A minibinder against a bacterial DUF1016 domain-containing protein

The binder covers a mostly hydrophobic surface of a bacterial DUF1016 domain-containing protein, where helices meet beta strands and loops put basic side chains along the rim. Predicted structures and predicted outcomes underlie everything here, and nothing has been measured.

The target sequence is: MDNRQSTREELYTESQLERALLDHLQKFLLEMGKGFCFVARQKRITIENEYYYINLLFYNRRLKCLVALDLVLGSFRHEYAGAMNFYLNYLRAEEVEEGENPPVGIILCSEKNETHVEYALGGLSNSIFVSRYLLHLPSQEELQALIQSTRRQLGR

The starting binder, 89 residues long, is: SIKAIIIRILAGILAILIVIYLRLIKEEYGDDITVDDVLDEMEEFLDEIKDNKELKKHVMKNAIEIFKEDDDDEDNDDYIKFLKKRLKR

Predicted starting complex, target first:
């Protein structure tokens, strides 16, 4: 048991790192006060035996809408826009209440090509924002250090 | 540190939310809202990010960059000027 647990933590994956970042982000958003209402994390949507996941789903009281967030550890790819658009259509059909604004999507990534973003979003009916942070995502070394700082001691 | 990394990511999210919010109120009020009214709403949104001056500073910097990238609205220059003035405080 300990050997398996240690191996999993030492072989941390991009998903483990993503979870750590999302844990801290969710906590900070809730602590920021008014306007943010946590709805779901890693929400699974099942459509015709396929599963779709959203990193974070919030309701924002000032915007009066659901906000879907995907944090991408890397460059923007057009598939992300398509997946977000599909998910926003699901939210609009199943989760939006009378009096609310349409849901919006945010894709945050470390790099983007403006032309690729333009073509990926062209013709989509949903509001999807793709942005490169002024905040650069941490380097691989910084992300490794972040994960190690949160590891439990396993006696190794 | 981890807190610094999270603050930078959060600032990106909040800046986008500000931009979305400003677009929504301009759509709702149309010709009945002035640039000064929009600036008041943006200031009020920023004041809700209380208790973390580092976060607020990064939110404003991110919003400036979003407005610079979006050439569709002439009012963006006014928003940028407002934000730059507030960053000097």
């Amino acid at each position: 048991m300990d050997n398996r647990q240690s191996t999993r933590e030492e072989l941390y994956t991009e998903s483990q790192l993503e979870r750590a970042l999302l844990d801290h982000l969710q906590k900070f958003l809730l602590e920021m006060g008014k306007g943010f209402c946590f709805v779901a994390r890693q929400k699974r949507i099942t459509i015709e035996n396929e599963y779709y996941y959203i990193n974070l789903l919030f309701y924002n009281r000032r915007l009066k809408c659901l906000v879907a967030l995907d944090l991408v550890l890397g460059s923007f790819r057009h598939e992300y826009a398509g997946a977000m658009n599909f998910y926003l259509n699901y939210l609009r059909a199943e989760e939006v209440e009378e009096g609310e604004n349409p849901p919006v999507g945010i894709i945050l990534c470390s790099e983007k090509n403006e032309t690729h973003v333009e073509y990926a979003l062209g013709g989509l009916s949903n509001s999807i924002f793709v942005s490169r942070y002024l905040l650069h995502l941490p380097s691989q070394e910084e992300l490794q250090a972040l994960i190690q700082s949160t590891r439990r001691q396993l006696g190794r | 540190s981890i807190k610094a990394i999270i603050i930078r990511i959060l600032a990106g999210i909040l800046a986008i939310l500000i931009v979305i919010y400003l677009r929504l109120i301009k759509e709702e009020y149309g010709d009945d809202i002035t640039v000064d009214d929009v600036l008041d709403e943006m200031e009020e949104f920023l004041d809700e990010i209380k208790d973390n001056k580092e976060l607020k500073k990064h939110v404003m910097k991110n919003a400036i960059e979003i407005f610079k990238e979006d050439d569709d609205d002439e009012d963006n220059d006014d928003y940028i000027k407002f934000l730059k003035k507030r960053l000097k405080r």

The binder's first helix lies along this surface, from target Leu146 at one end to target Leu63 at the other, with its second and third helices touching the edges. Each round makes substitutions in the best design so far, the parent, and is compared with it.

Round 1 makes Y21K/F45N. Binder Tyr21 rests against target Arg62 and Leu63 and hydrogen-bonds to the arginine, which binder Phe45 also touches. The pair is computed to be strongly unfavorable, and no reliable complex emerges. Losing both rings while placing a positive charge near an arginine is a plausible cause.

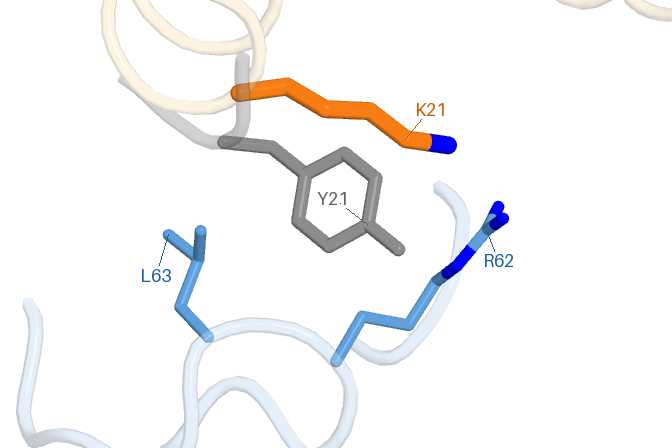
Y21K beside target Arg62 and Leu63, with the old side chain gray, the new one orange and target residues blue. Only one of the repeated predictions is pictured each time, with dashes for its possible hydrogen bonds; the text goes by what most predictions agree on, which may be fewer bonds.

Round 2 tries I20V/E44D. Binder Ile20 sits on target Leu63, Val104 and Phe129, while binder Glu44 only grazes target Arg62. This is computed to be favorable and becomes the parent. The binder shifts, bringing Val20 onto target Ile106 and Phe129 and giving Asp44 a salt bridge to target Lys34. The shorter side chains may let it settle differently, though neither can be credited alone.

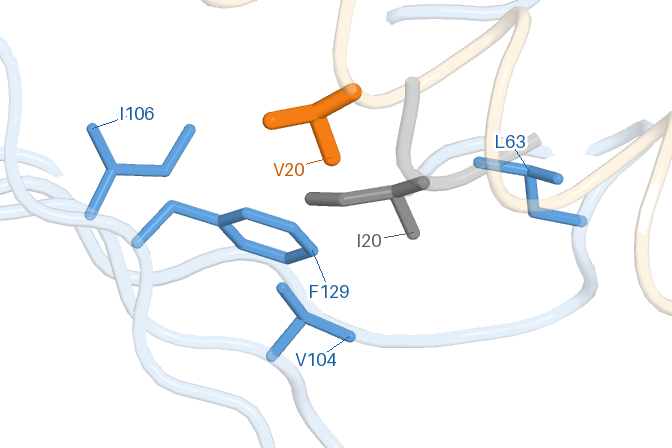
I20V among target Leu63, Val104, Ile106 and Phe129.

In round 3, I6N/L10I alters the face that meets the target's helices, where binder Ile6 now touches target Leu17 and binder Leu10 touches target Leu25 and Phe28. The change is computed to be strongly unfavorable. Asn6 lies against target His24, and Ile10 keeps Phe28 but loses Leu25. A polar amide and a differently branched side chain probably cover this greasy patch less well.

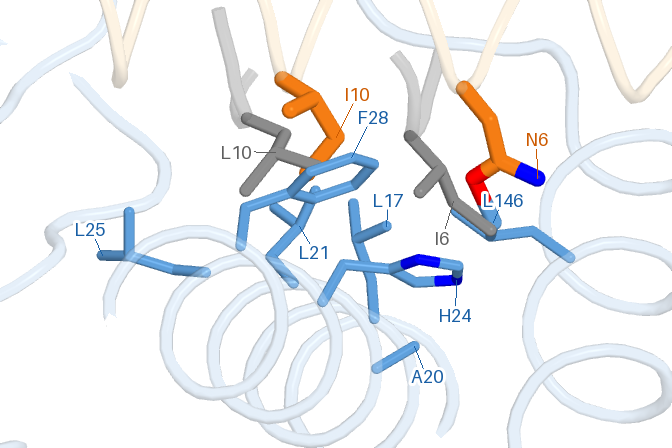
I6N/L10I with target Leu17, His24, Leu25 and Phe28.

Round 4 brings I16D/Y21L. Binder Ile16 lies on target Ile106 and Ser131, and binder Tyr21 contacts target Phe36, Asn60, Arg62 and Leu63. Together they are computed to be strongly unfavorable, leaving the binder without a dependable placement. Burying a carboxylate against the strands is likely costly, and leucine cannot supply the tyrosine's hydrogen bond to Arg62.

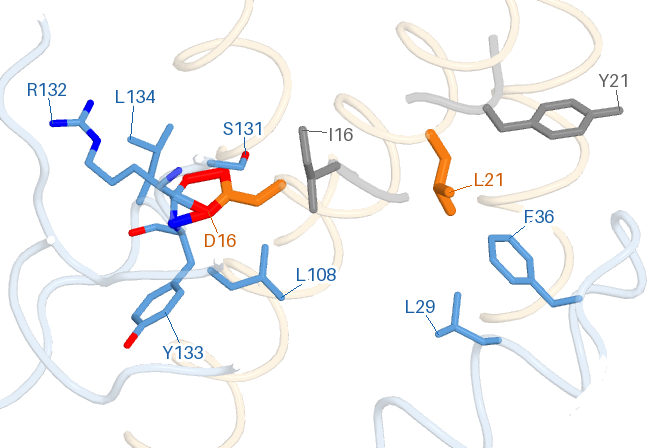
I16D/Y21L with target Phe36, Leu108, Ser131 and Tyr133.

Round 5 is I2F/F45Q. Binder Ile2 meets target Leu146 and Ile147, and binder Phe45 currently leans on target Met32 and Lys34. The outcome is computed to be strongly unfavorable. With no trustworthy model, I can only suggest that the ring crowds the helix tip or that position 45 needs a nonpolar side chain.

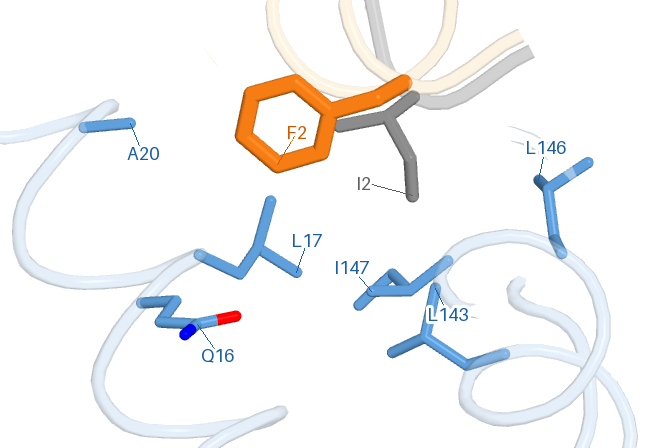
I2F laid onto the parent's pose, near target Leu146 and Ile147.

Round 6 moves to the edges with E48L/N62Y. Binder Glu48 touches target Met32, and binder Asn62 lies against target Leu134, hydrogen-bonding to its backbone. This pair is computed to be unfavorable. Leu48 reaches target Glu31 and Met32, while Tyr62 moves onto target Leu135 without the hydrogen bond. The pose shifts and binder Ile9 leaves target Leu71, so extra bulk at the edges may come at the center's expense.

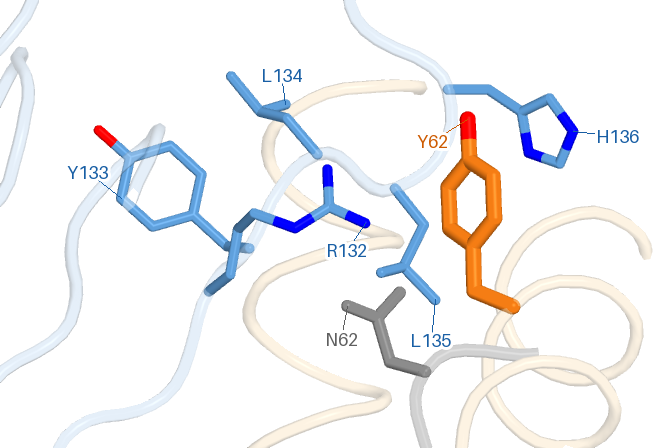
N62Y beside target Tyr133, Leu134 and Leu135.

Round 7 tests I16M/E48W, replacing the binder isoleucine on target Ile106 and Ser131 and the glutamate on target Met32. It is computed to be unfavorable. Met16 trades Ile106 for target Leu108, and Trp48 spreads over target Phe28, Glu31 and Met32, hydrogen-bonding to the Glu31 backbone. Binder Ile9 again loses target Leu71, along with Leu135, which may outweigh those gains.

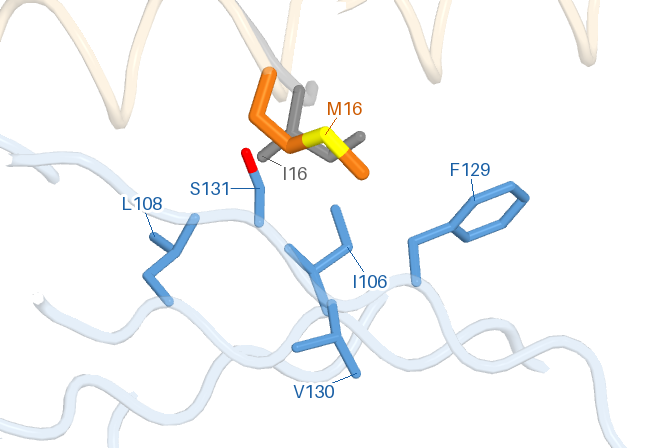
I16M over target Ile106, Leu108 and Ser131.

In round 8 the substitutions are I5K/I66M. Binder Ile5 nestles among target Leu17, Leu135 and Pro138, whereas binder Ile66 just brushes target Ser131. The variant is computed to be strongly unfavorable and has no well-defined pose. I suspect the loss of isoleucine's fit in that nonpolar niche, made worse by a charge, although Met66 could contribute.

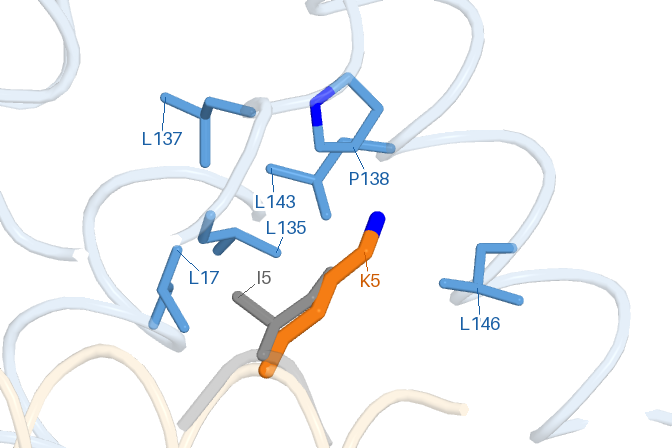
I5K laid onto the parent's pose, among target Leu17, Leu135 and Pro138.

Round 9 introduces R23Y/L55Y. Binder Arg23 makes glancing contact with target Phe129, and binder Leu55 rests on target Phe28. The tyrosines are computed to be strongly unfavorable, and the complex cannot be modelled with confidence. The parent's contacts do not explain so large an effect.

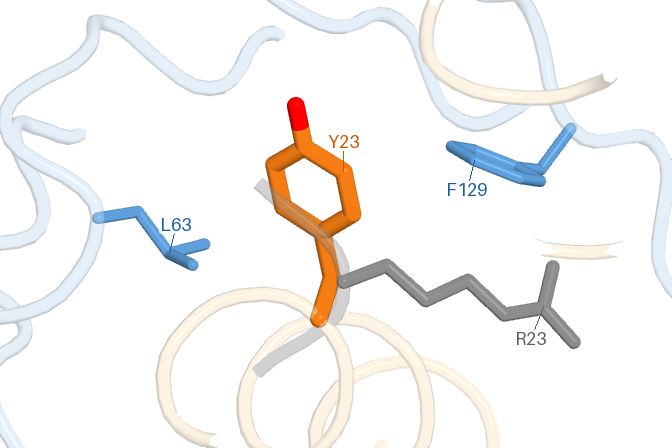
R23Y near target Leu63 and Phe129.

Round 10 makes I9M/G12A. Binder Ile9 sits among target Leu21, Leu71, Tyr133 and Leu135, and binder Gly12 scarcely reaches target Leu108 and Tyr133. Computed to be favorable, this becomes the parent. In a shifted pose, Met9 keeps Leu21, Leu71 and Tyr133 and exchanges Leu135 for Leu108, while Ala12 hardly touches the target. Flexible methionine may follow the pocket better, and alanine may steady the helix.

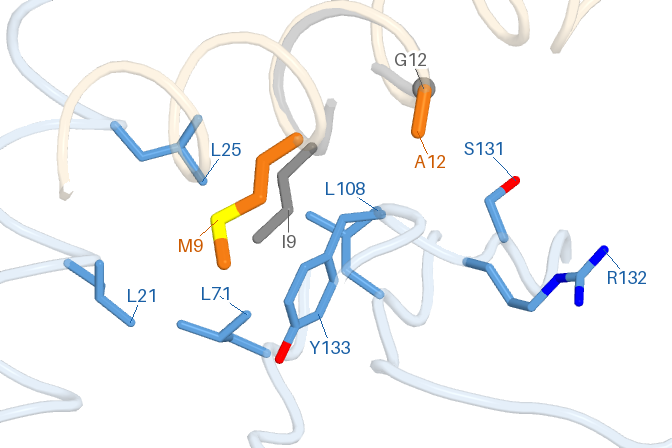
I9M/G12A with the old binder laid onto the new pose, near target Leu21, Leu71, Leu108 and Tyr133.

Round 11 tries L17N/E48K. Binder Leu17 contacts target Phe36 and Leu63, and binder Glu48 now forms salt bridges with target Lys34 and Arg62, plus a backbone hydrogen bond to Lys34. The result is computed to be strongly unfavorable. Asn17 retains only Phe36, and Lys48 puts its positive charge close to Lys34. Poorer hydrophobic packing and repulsion probably both count, despite a regained salt bridge from binder Asp44 to that lysine.

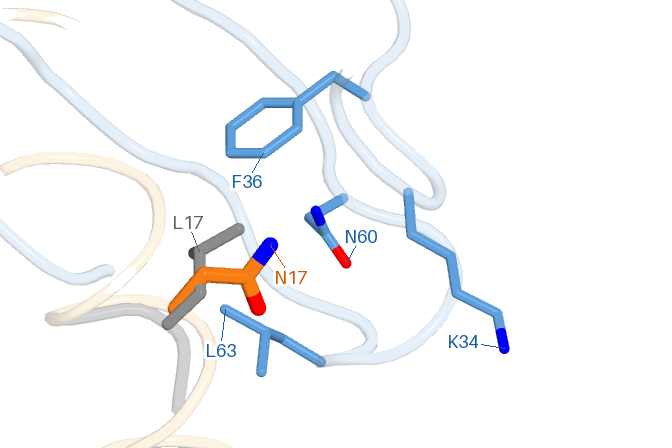
L17N near target Phe36 and Leu63.

Round 12 is Y21W/F45L. In this parent, binder Tyr21 lies on target Arg62 and Leu63, and binder Phe45 on Arg62. The combination is computed to be favorable and is carried forward. Both new residues keep those partners, binder Leu17 gains target Val67, and binder Glu48 loses its salt bridge to target Lys34. The contacts explain little, but the broad indole may cover the arginine better with a smaller neighbor at 45.

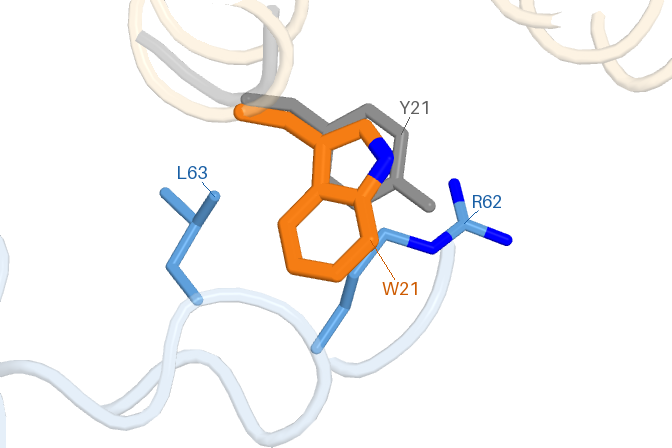
Y21W against target Arg62 and Leu63.

Round 13 makes L10V/I16L. Binder Leu10 touches target Leu25, Phe28 and Leu29, and binder Ile16 touches target Ile106 and Phe129. The changes are computed to be strongly unfavorable, with no convincing pose. Both keep their hydrophobic character, so shape is the likely issue: valine has less reach, and leucine branches farther from the backbone than isoleucine.

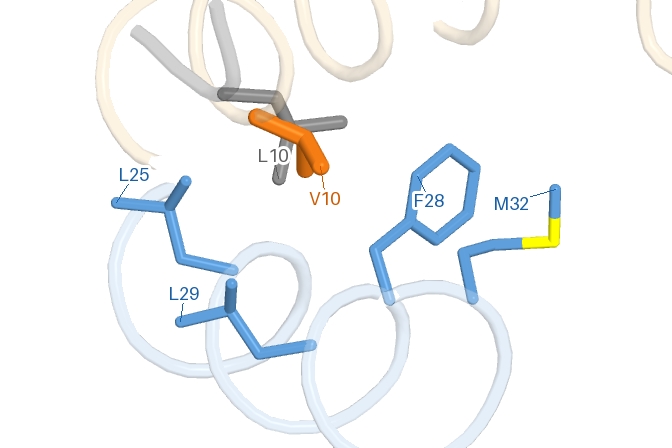
L10V facing target Leu25, Phe28 and Leu29.

Round 14 pairs I5V/M9F. Binder Ile5 now rests on target Tyr133, which binder Met9 touches along with target Leu21, Leu71 and Leu108. This is computed to be strongly unfavorable, and the binder's position becomes uncertain. A rigid ring may fit the methionine's pocket poorly, while valine offers Tyr133 less surface.

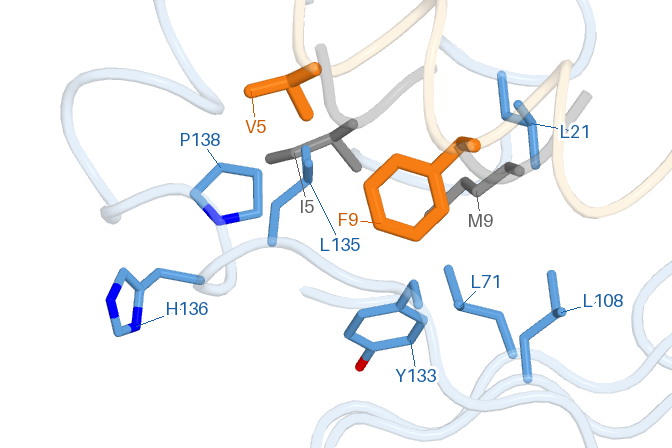
I5V/M9F with target Leu21, Leu71, Leu108 and Tyr133.

Round 15 tests M9Y/W21Q, changing binder Met9 in that same pocket and binder Trp21 on target Arg62 and Leu63. The pair is computed to be unfavorable. Tyr9 gains target Leu25 but loses Leu108, and binder Leu10 loses Leu25. Gln21 keeps the tryptophan's partners with a smaller side chain. A ring can evidently be accommodated at 9, but it may disturb the neighboring packing.

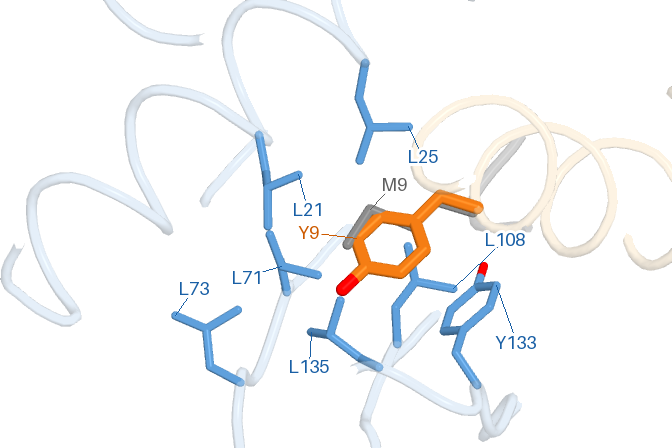
M9Y among target Leu21, Leu25, Leu71, Leu108 and Tyr133.

Round 16 makes M9W/L24F. Binder Met9 lies among target Leu21, Leu71, Leu108 and Tyr133, and binder Leu24 meets target Leu63 and Asn101. These are computed to be strongly unfavorable and yield no credible complex. Crowding at 9 would agree with the other aromatics tried there, though Phe24 may share the blame.

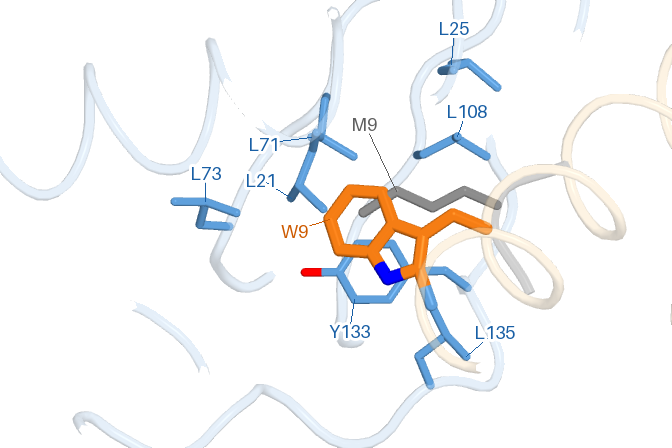
M9W among target Leu21, Leu71, Leu108 and Tyr133.

The best design is the round 12 variant, carrying I9M/G12A/I20V/Y21W/E44D/F45L. It is computed to be much more favorable than the start, with a confidently predicted interface.

Its sequence is: SIKAIIIRMLAAILAILIVVWLRLIKEEYGDDITVDDVLDEMEDLLDEIKDNKELKKHVMKNAIEIFKEDDDDEDNDDYIKFLKKRLKR

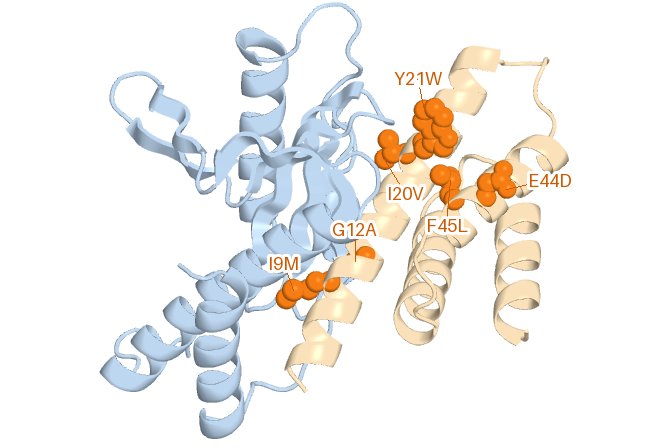
The final complex, with the target pale blue, the binder pale orange and side chains that differ from the start as orange spheres.

The predictions favor a closely fitted aliphatic face on the binder's first helix, with the caution that substitutions always came in pairs. Binder Ile2, Ile6 and Leu10 cover the target's helices, and Ile5 rests on target Tyr133. Flexible Met9 reaches target Leu71 and Leu108, beside a small alanine at 12. Binder Ile13, never varied, spans helix and strands, while Ile16, Leu17 and Val20 cover target Ile106, Phe36, Val67 and Phe129.

At the basic rim, the predictions favor a large aromatic at binder position 21 and a nonpolar residue at 45, both against target Arg62, with glutamate at 48 to pair with its charge. Aspartate at 44 is retained, though its salt bridge does not persist in the final model. They argue against polar or charged residues in the hydrophobic face, rings at 9, positive charge near target Lys34 and Arg62, and added bulk at the edges. Even conservative swaps at binder positions 10 and 16 appear only in variants computed to be unfavorable, so shape seems to matter here as well as hydrophobicity.